Researcher: Which surface of the target does this antibody Fv cover?

Modeller: A mostly helical patch on a DUF2524 family protein from Bacillaceae, where hydrophobic side chains lie among lysines and glutamates. All structures and binding effects here are computational predictions, with no experimental measurements behind them.

Researcher: The target sequence is: MDKDEQAHKEFLEEQLQWCKEQDCVLAEIEIKLHEMKKIAQYALNHELTAIEIEQFNAQLNELKVEVHFLEKQLHSVVH

The starting Fv is: VH: EVQLVQSGAEVKKPGESLKISCKGSGYTFTYSFIGWVRQMPGKGLEWMGIILPGKGEARYSPSFQGQVTISADKSITTAYLQWSSLKASDTAMYYCARERLILSESGVDLWGQGTLVTVSS VL: DIVMTQTPLSSPVTLGQPASISCRSSQSIVNGFGETLLSWLQQRPGQPPRLLIYEVSNRASGVPDRFSGSGAGTDFTLKISRVEAEDVGVYYCMQTLVDPTTFGGGTKVEIK

This is the structural model for those sequences.
């Protein structure tokens, strides 16, 4: 394998690793969003006390912070 | 009172180490990001990195990766910015700032008073 | 990295007259919740930065209503309807969607 072919192979391997890392981050985001959806759906289908509303808001805020942390790690597709 | 209080001004020589602090109070420290921002004399703002204290992982701007360490001690609600070997080009004002993203509010809404670091031979 | 391009670099304004500052992001800064994570900061002389506007158009607590933000897509604007002496300083846009967080180059507002 000449130097040009080796450089292309190394570039492609780096792109593949990057895609795997992005897929992991996206999968974690999906899990967090699903949890948020469940909480919101429960709140819509039930009459909640003021205490329960505060607890659900705290859970949603924590999940949102975690999604934001994960989103910060995402990058544009490498061209 | 909700605030970020930074450690005092520093005068150092090249090659010396330094650790400056940012103490948060009046809010839940572990559920907000703490970022560090550099402002060189007469220049704009540069984001150095960020930490989510509850997770303990820091992330860095490429320009600062490997040049500083960002950490937090949640037991005393304090974030740190640390150099192992200062350069004269590290002379700047350093701010810590809180970033929030919650259901009702977001943004970098709380700033420390700044720590002036002077590095001269 | 998301580049934030801010104009003008300097905005000399007569007291009581409006000021307008533009910021453009090199790509979308909308998160998965549909929120556009564009903020405006004010830095008065000798002071730390202060949040003015978050999510394009929302005023932070304690910010006078003469400050307003707007934007569509990747183009954003901060307006000061009537500039006061206390508004002198440097204004920055910033995005917090993707690391590294990035700032515009700043716009110096001054009284002429």
């Amino acid at each position: 394998m000449d130097k040009d072919e080796q450089a292309h192979k190394e570039f492609l391997e780096e792109q593949l690793q990057w895609c795997k890392e992005q897929d992991c981050v996206l999968a974690e985001i999906e899990i967090k969003l699903h949890e948020m959806k469940k909480i919101a759906q429960y709140a819509l289908n039930h009459e909640l006390t003021a205490i329960e509303i505060e607890q659900f808001n705290a859970q949603l805020n924590e999940l949102k912070v975690e999604v934001h942390f994960l989103e910060k790690q995402l990058h544009s597709v490498v061209h | 009172e909700v605030q970020l209080v930074q450690s005092g001004a520093e005068v150092k020589k090249p090659g010396e180490s330094l650790k400056i602090s940012c103490k948060g109070s009046g809010y839940t420290f572990t559920y907000s990001f703490i970022g560090w921002v550099r402002q060189m004399p007469g220049k704009g703002l540069e984001w150095m990195g960020i930490i989510l204290p509850g997770k303990g992982e820091a992330r860095y701007s490429p320009s600062f990766q490997g040049q500083v360490t960002i950490s937090a001690d949640k037991s005393i609600t304090t974030a740190y910015l640390q150099w192992s070997s200062l350069k004269a080009s590290d002379t700047a004002m350093y701010y810590c700032a809180r970033e929030r993203l919650i259901l009702s509010e977001s943004g970098v809404d709380l700033w420390g008073q700044g720590t002036l670091v002077t590095v001269s031979s | 990295d998301i580049v934030m391009t801010q104009t003008p670099l300097s905005s000399p304004v007569t007291l009581g007259q409006p000021a307008s500052i533009s910021c453009r992001s090199s790509q979308s800064i909308v998160n998965g919740f549909g929120e556009t994570l564009l903020s405006w900061l004010q830095q008065r002389p000798g002071q730390p930065p202060r949040l003015l506007i978050y999510e394009v158009s929302n005023r932070a607590s304690g910010v006078p209503d003469r400050f307003s933000g707007s934007g569509a897509g990747t183009d954003f604007t901060l307006k000061i309807s009537r500039v006061e002496a206390e508004d002198v300083g440097v204004y920055y846009c910033m995005q917090t969607l993707v690391d590294p967080t990035t700032f515009g180059g700043g716009t110096k507002v001054e009284i002429k």

HC and LC mark its heavy and light chains, and numbering runs sequentially along each chain. Quick check on HC Y31W: gain, loss, or wash?

Modeller: A predicted loss. HC Tyr31, in CDR-H1, rests against target Glu62. The tryptophan candidate cannot be placed reliably, so trouble fitting the larger ring is only a guess. The start remains the template, the best design so far, on which each candidate is built.

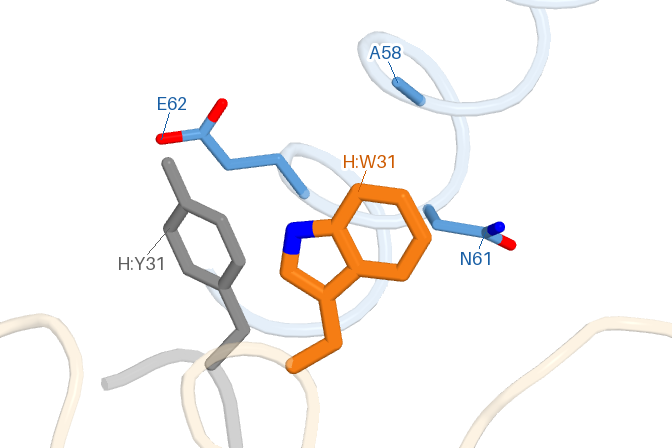
HC Y31W is shown near target Ala58, Asn61 and Glu62, with the old side chain gray, the new one orange and target residues blue. In every panel, a dashed line is a polar contact in that particular model; some don't hold up in repeat predictions, and the text doesn't count them.

Researcher: Does LC D99G hurt binding?

Modeller: Yes, it is predicted to. LC Asp99, in CDR-L3, holds target Lys72 through packing, a salt bridge and a hydrogen bond between backbones. The candidate's structure is uncertain, but glycine removes the charge and may make the loop floppier.

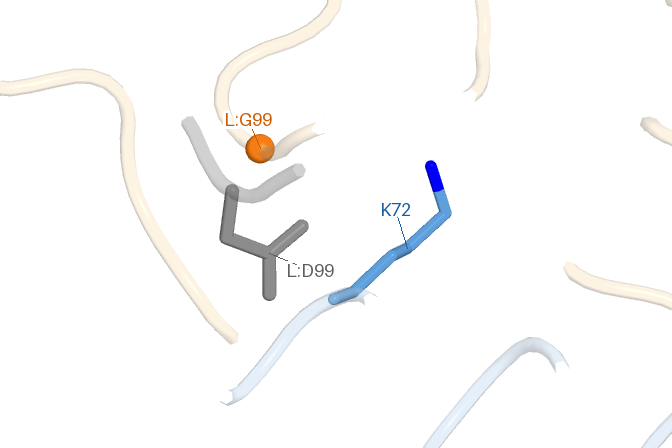
LC D99G is shown with target Lys72.

Researcher: Say what HC I50F + LC D99T does to the interaction.

Modeller: It loosens the modelled interaction. HC Ile50, in CDR-H2, only grazes target Lys72, and threonine cannot reproduce the salt bridge from LC Asp99 to that lysine. Neither new side chain has a dependable position, and either could be responsible.

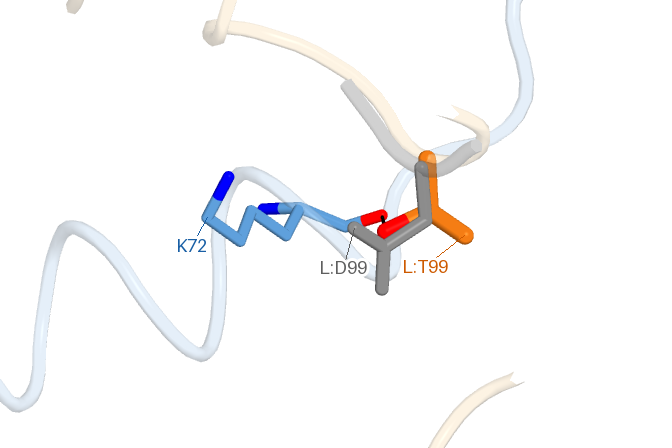
LC D99T is shown with target Lys72.

Researcher: Is HC L101N a gain, a loss, or a wash?

Modeller: A predicted gain, and it becomes the template. HC Leu101, in CDR-H3, lies against target Lys64 and His68, while asparagine keeps only His68. No new bond explains the gain, though a small polar residue may suit these polar neighbours better.

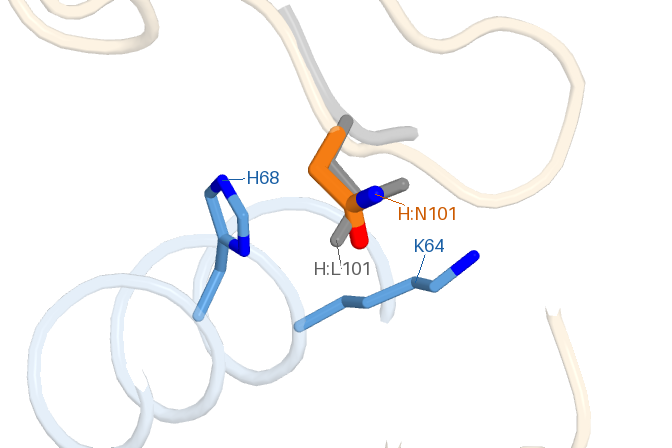
HC L101N is shown with target Lys64 and His68.

Researcher: Does binding suffer with HC F33Y?

Modeller: Yes, predicted binding weakens. HC Phe33, in CDR-H1, contacts target Val65, His68, Phe69 and Lys72. Tyrosine adds hydrogen bonds to the backbone of Val65 and Phe69 but gives up Lys72. Those bonds may not repay the cost of stripping water from its hydroxyl.

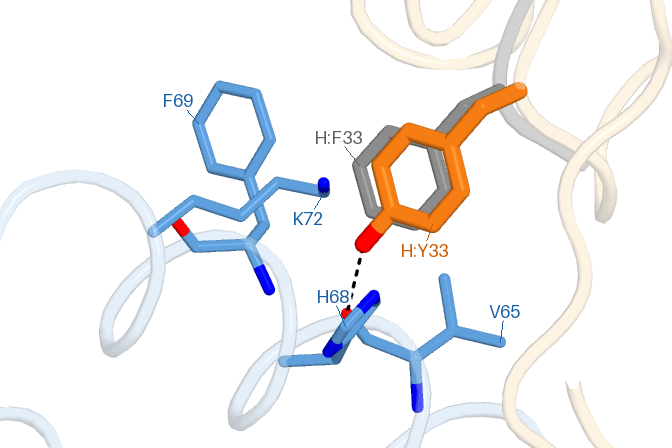
HC F33Y is shown among target Val65, His68, Phe69 and Lys72.

Researcher: What does LC N31D + D99R do to the interaction?

Modeller: It loosens it greatly in the prediction. LC Asn31, in CDR-L1, sits at the edge of target Glu71, and LC Asp99 pairs with target Lys72. Both changes bring like charges together, so repulsion is plausible, but the new geometry is unreliable and their effects cannot be separated.

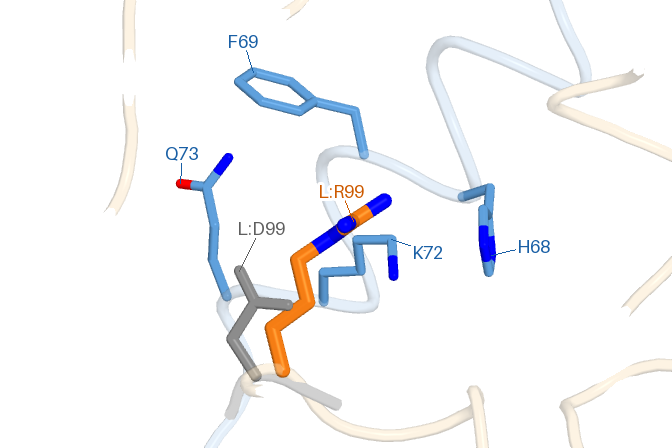
LC D99R is laid onto the template's pose beside target His68, Phe69, Lys72 and Gln73.

Researcher: Quick check on HC L103A: gain, loss, or wash?

Modeller: A computed loss. HC Leu103, in CDR-H3, nestles against target Leu60 and Asn61, and its backbone hydrogen-bonds to Asn61. Alanine merely brushes Asn61 and Lys64, and HC Tyr31 also loses target Glu62. This spot appears to need a longer hydrophobic side chain.

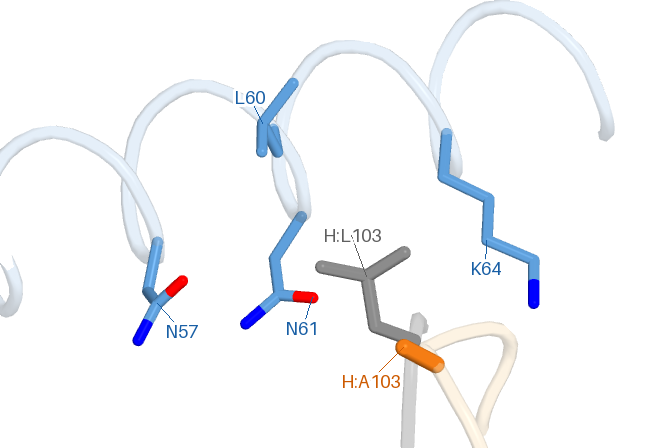
HC L103A is shown with target Asn57, Leu60, Asn61 and Lys64.

Researcher: Does HC F33L + LC V98L hurt binding?

Modeller: No, it is predicted to help, and both changes join the template. LC Val98, in CDR-L3, hardly reaches target Lys72 and Leu74, whereas leucine packs against both. HC Leu33 keeps only target Phe69 of the old ring's partners. Elsewhere, HC Arg59 gains a hydrogen bond to the Phe69 backbone, HC Leu52 loses target Val65, and LC Asp99 loses its salt bridge. The added packing may outweigh those losses, but neither change can be credited alone.

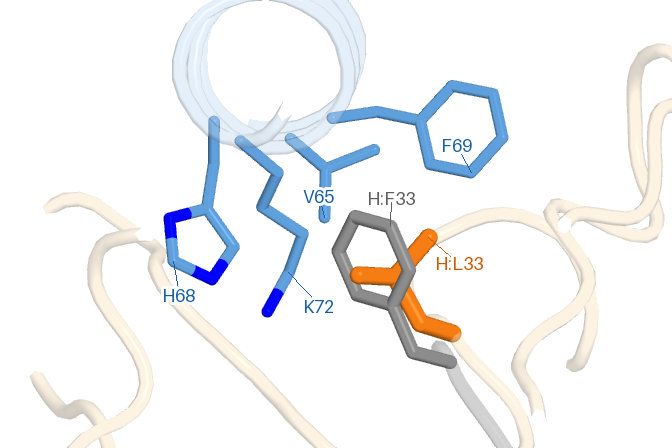
HC F33L is shown among target Val65, His68, Phe69 and Lys72.

Researcher: Say what LC G32I + T101D does to the interaction.

Modeller: It tightens the modelled interaction, so this becomes the template. In CDR-L1, LC Ile32 keeps glycine's backbone hydrogen bond to target Glu71 and adds packing against target Leu33, Val67 and Glu71. In CDR-L3, LC Asp101 turns threonine's glancing contact with target Lys72 into a salt bridge. LC Asp99 regains its own bridge and LC Leu97 meets Glu71, while LC Thr96 loses its backbone bond to Lys72. Both hydrophobic coverage and charge pairing could contribute.

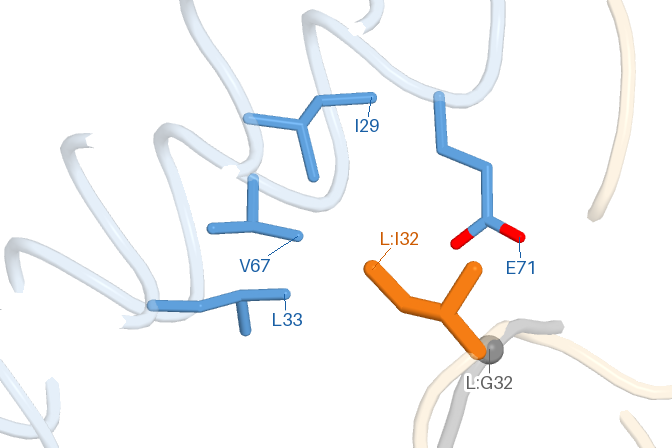
LC G32I is shown with target Ile29, Leu33, Val67 and Glu71.

Researcher: Is HC L103E + LC L98I a gain, a loss, or a wash?

Modeller: A predicted loss. HC Glu103 makes no lasting contact where leucine holds target Leu60 and Asn61, and LC Ile98 only skims target Lys72 and Leu74. HC Ile50 picks up Lys72, but HC Ile102 loses its backbone bond to target Lys64. A charge probably suits the Leu60 patch poorly, though either change may contribute.

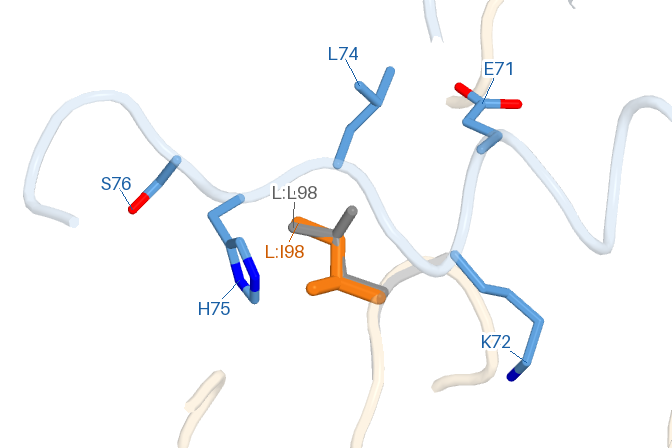
LC L98I is shown with target Glu71, Lys72, Leu74, His75 and Ser76.

Researcher: Does LC N31R hurt binding?

Modeller: Yes, in the prediction. Arginine forms a salt bridge with target Glu71, which asparagine scarcely reaches. HC Thr30 also gains a hydrogen bond to target Glu62, and HC Tyr31 meets target Ala58 and Asn61. However, HC Glu99 loses its hydrogen bond to target His68, and HC Ile102 lets go of Asn61 and Lys64. The new bridge seems to come at the expense of CDR-H3.

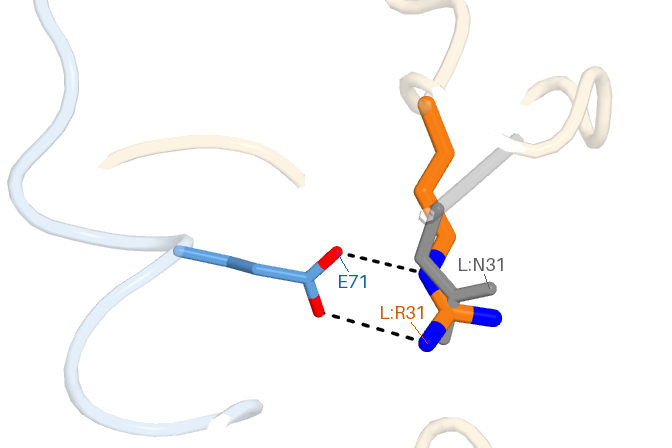
LC N31R is shown with target Glu71.

Researcher: What does HC Y31F do to the interaction?

Modeller: Nothing notable; the predicted interaction holds and the template stays. Phenylalanine leans on target Glu62 as tyrosine does, suggesting that the hydroxyl adds little.

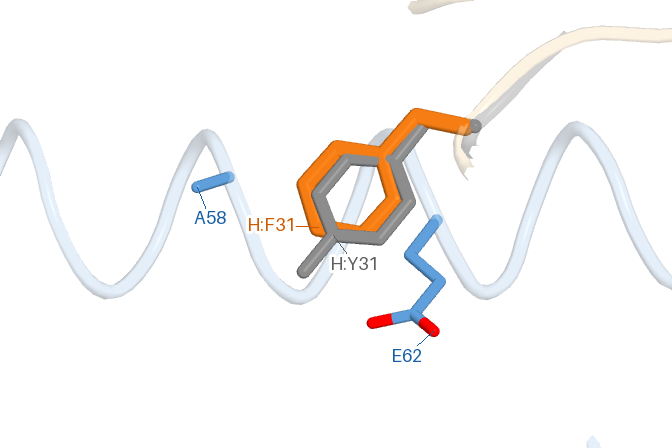
HC Y31F is shown with target Ala58 and Glu62.

Researcher: Quick check on HC R59L + LC D99Q: gain, loss, or wash?

Modeller: A computed wash, so neither is kept. HC Leu59, in CDR-H2, retains arginine's packing against target Phe69 and Gln73 without the hydrogen bond. LC Gln99 retains the backbone bond and packing with target Lys72 without the salt bridge. New hydrogen bonds may compensate, from HC Asn101 to target Lys64 and His68 and from the LC Thr96 backbone to Lys72. With LC Asp101 present, the charge at LC position 99 may also matter less.

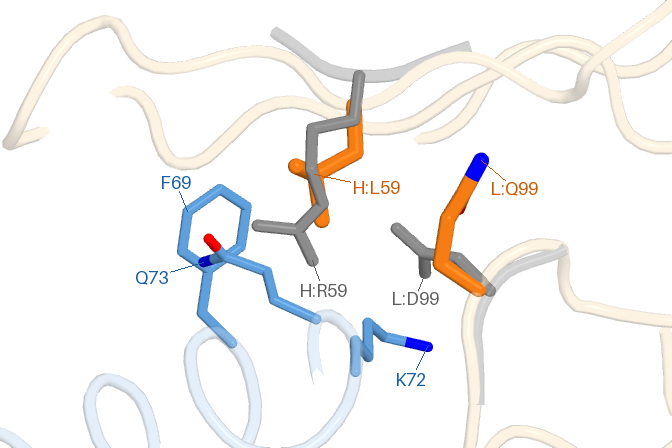
HC R59L + LC D99Q is shown with target Phe69, Lys72 and Gln73.

Researcher: Does HC Y31S + I102T hurt binding?

Modeller: No, predicted binding is essentially unchanged, and the template stands. HC Ser31 gives up target Glu62 and just grazes Val65. HC Thr102, in CDR-H3, branches like isoleucine and preserves its packing against target Asn61 and its backbone bond to Lys64. The LC Thr96 backbone also bonds to target Lys72.

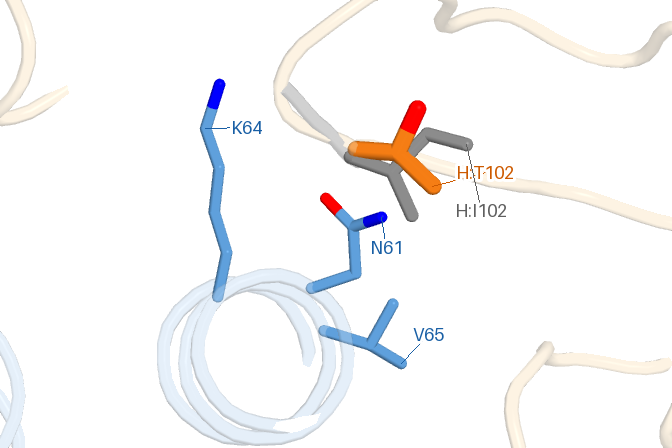
HC I102T is shown with target Asn61, Lys64 and Val65.

Researcher: Say what HC Y31S + LC L98V does to the interaction.

Modeller: Little; the modelled interaction holds, and neither change is adopted. Serine again trades target Glu62 for a faint touch on Val65. Valine gives up leucine's packing against target Lys72 and Leu74, only brushing Lys72 and His75. The contacts do not explain why this costs so little, and it cautions against crediting LC Leu98 alone for the earlier gain.

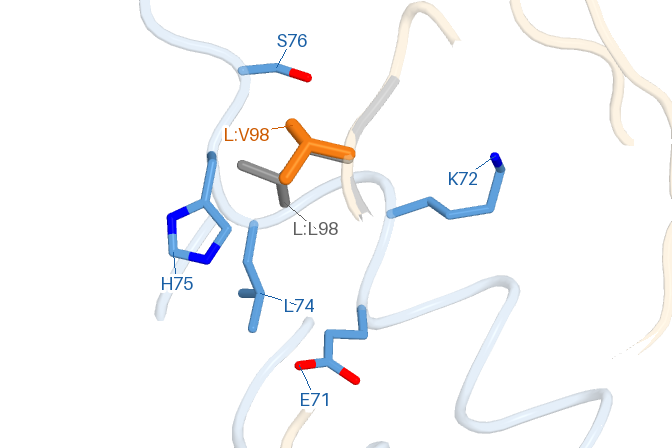
LC L98V is shown with target Glu71, Lys72, Leu74, His75 and Ser76.

Researcher: Which design is best overall?

Modeller: The one carrying HC F33L + L101N and LC G32I + V98L + T101D. It is predicted to bind far better than the start, with moderate confidence in its interface.

Its sequence is: VH: EVQLVQSGAEVKKPGESLKISCKGSGYTFTYSLIGWVRQMPGKGLEWMGIILPGKGEARYSPSFQGQVTISADKSITTAYLQWSSLKASDTAMYYCARERNILSESGVDLWGQGTLVTVSS VL: DIVMTQTPLSSPVTLGQPASISCRSSQSIVNIFGETLLSWLQQRPGQPPRLLIYEVSNRASGVPDRFSGSGAGTDFTLKISRVEAEDVGVYYCMQTLLDPDTFGGGTKVEIK

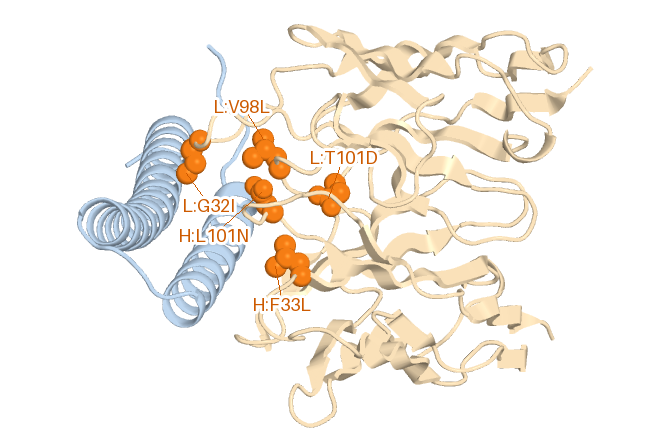
The whole final complex is shown with the target pale blue, the binder pale orange and side chains that differ from the start as orange spheres.

Researcher: What does this target want from a binder?

Modeller: The predictions favor acidic partners for its lysines: HC Glu99, LC Asp99 and LC Asp101 around target Lys72, and LC Glu35 at target Lys64. Beside target His68, they prefer asparagine to leucine at HC position 101.

They also favor hydrophobic cover, with HC Leu103 on target Leu60, and LC Ile32 and Phe33 over target Leu33 and Val67. HC Leu33 and Leu52 meet target Phe69, and LC Leu98 reaches target Leu74, although support for the paired changes is shared. HC position 31 looks more permissive, accepting phenylalanine or, in pairs, serine.

They disfavor tryptophan at HC position 31, tyrosine at HC position 33, trimming HC Leu103 or LC Asp99, and probably like charges facing target Glu71 and Lys72. An extra hydrogen bond or salt bridge is worth judging against the existing contacts it displaces.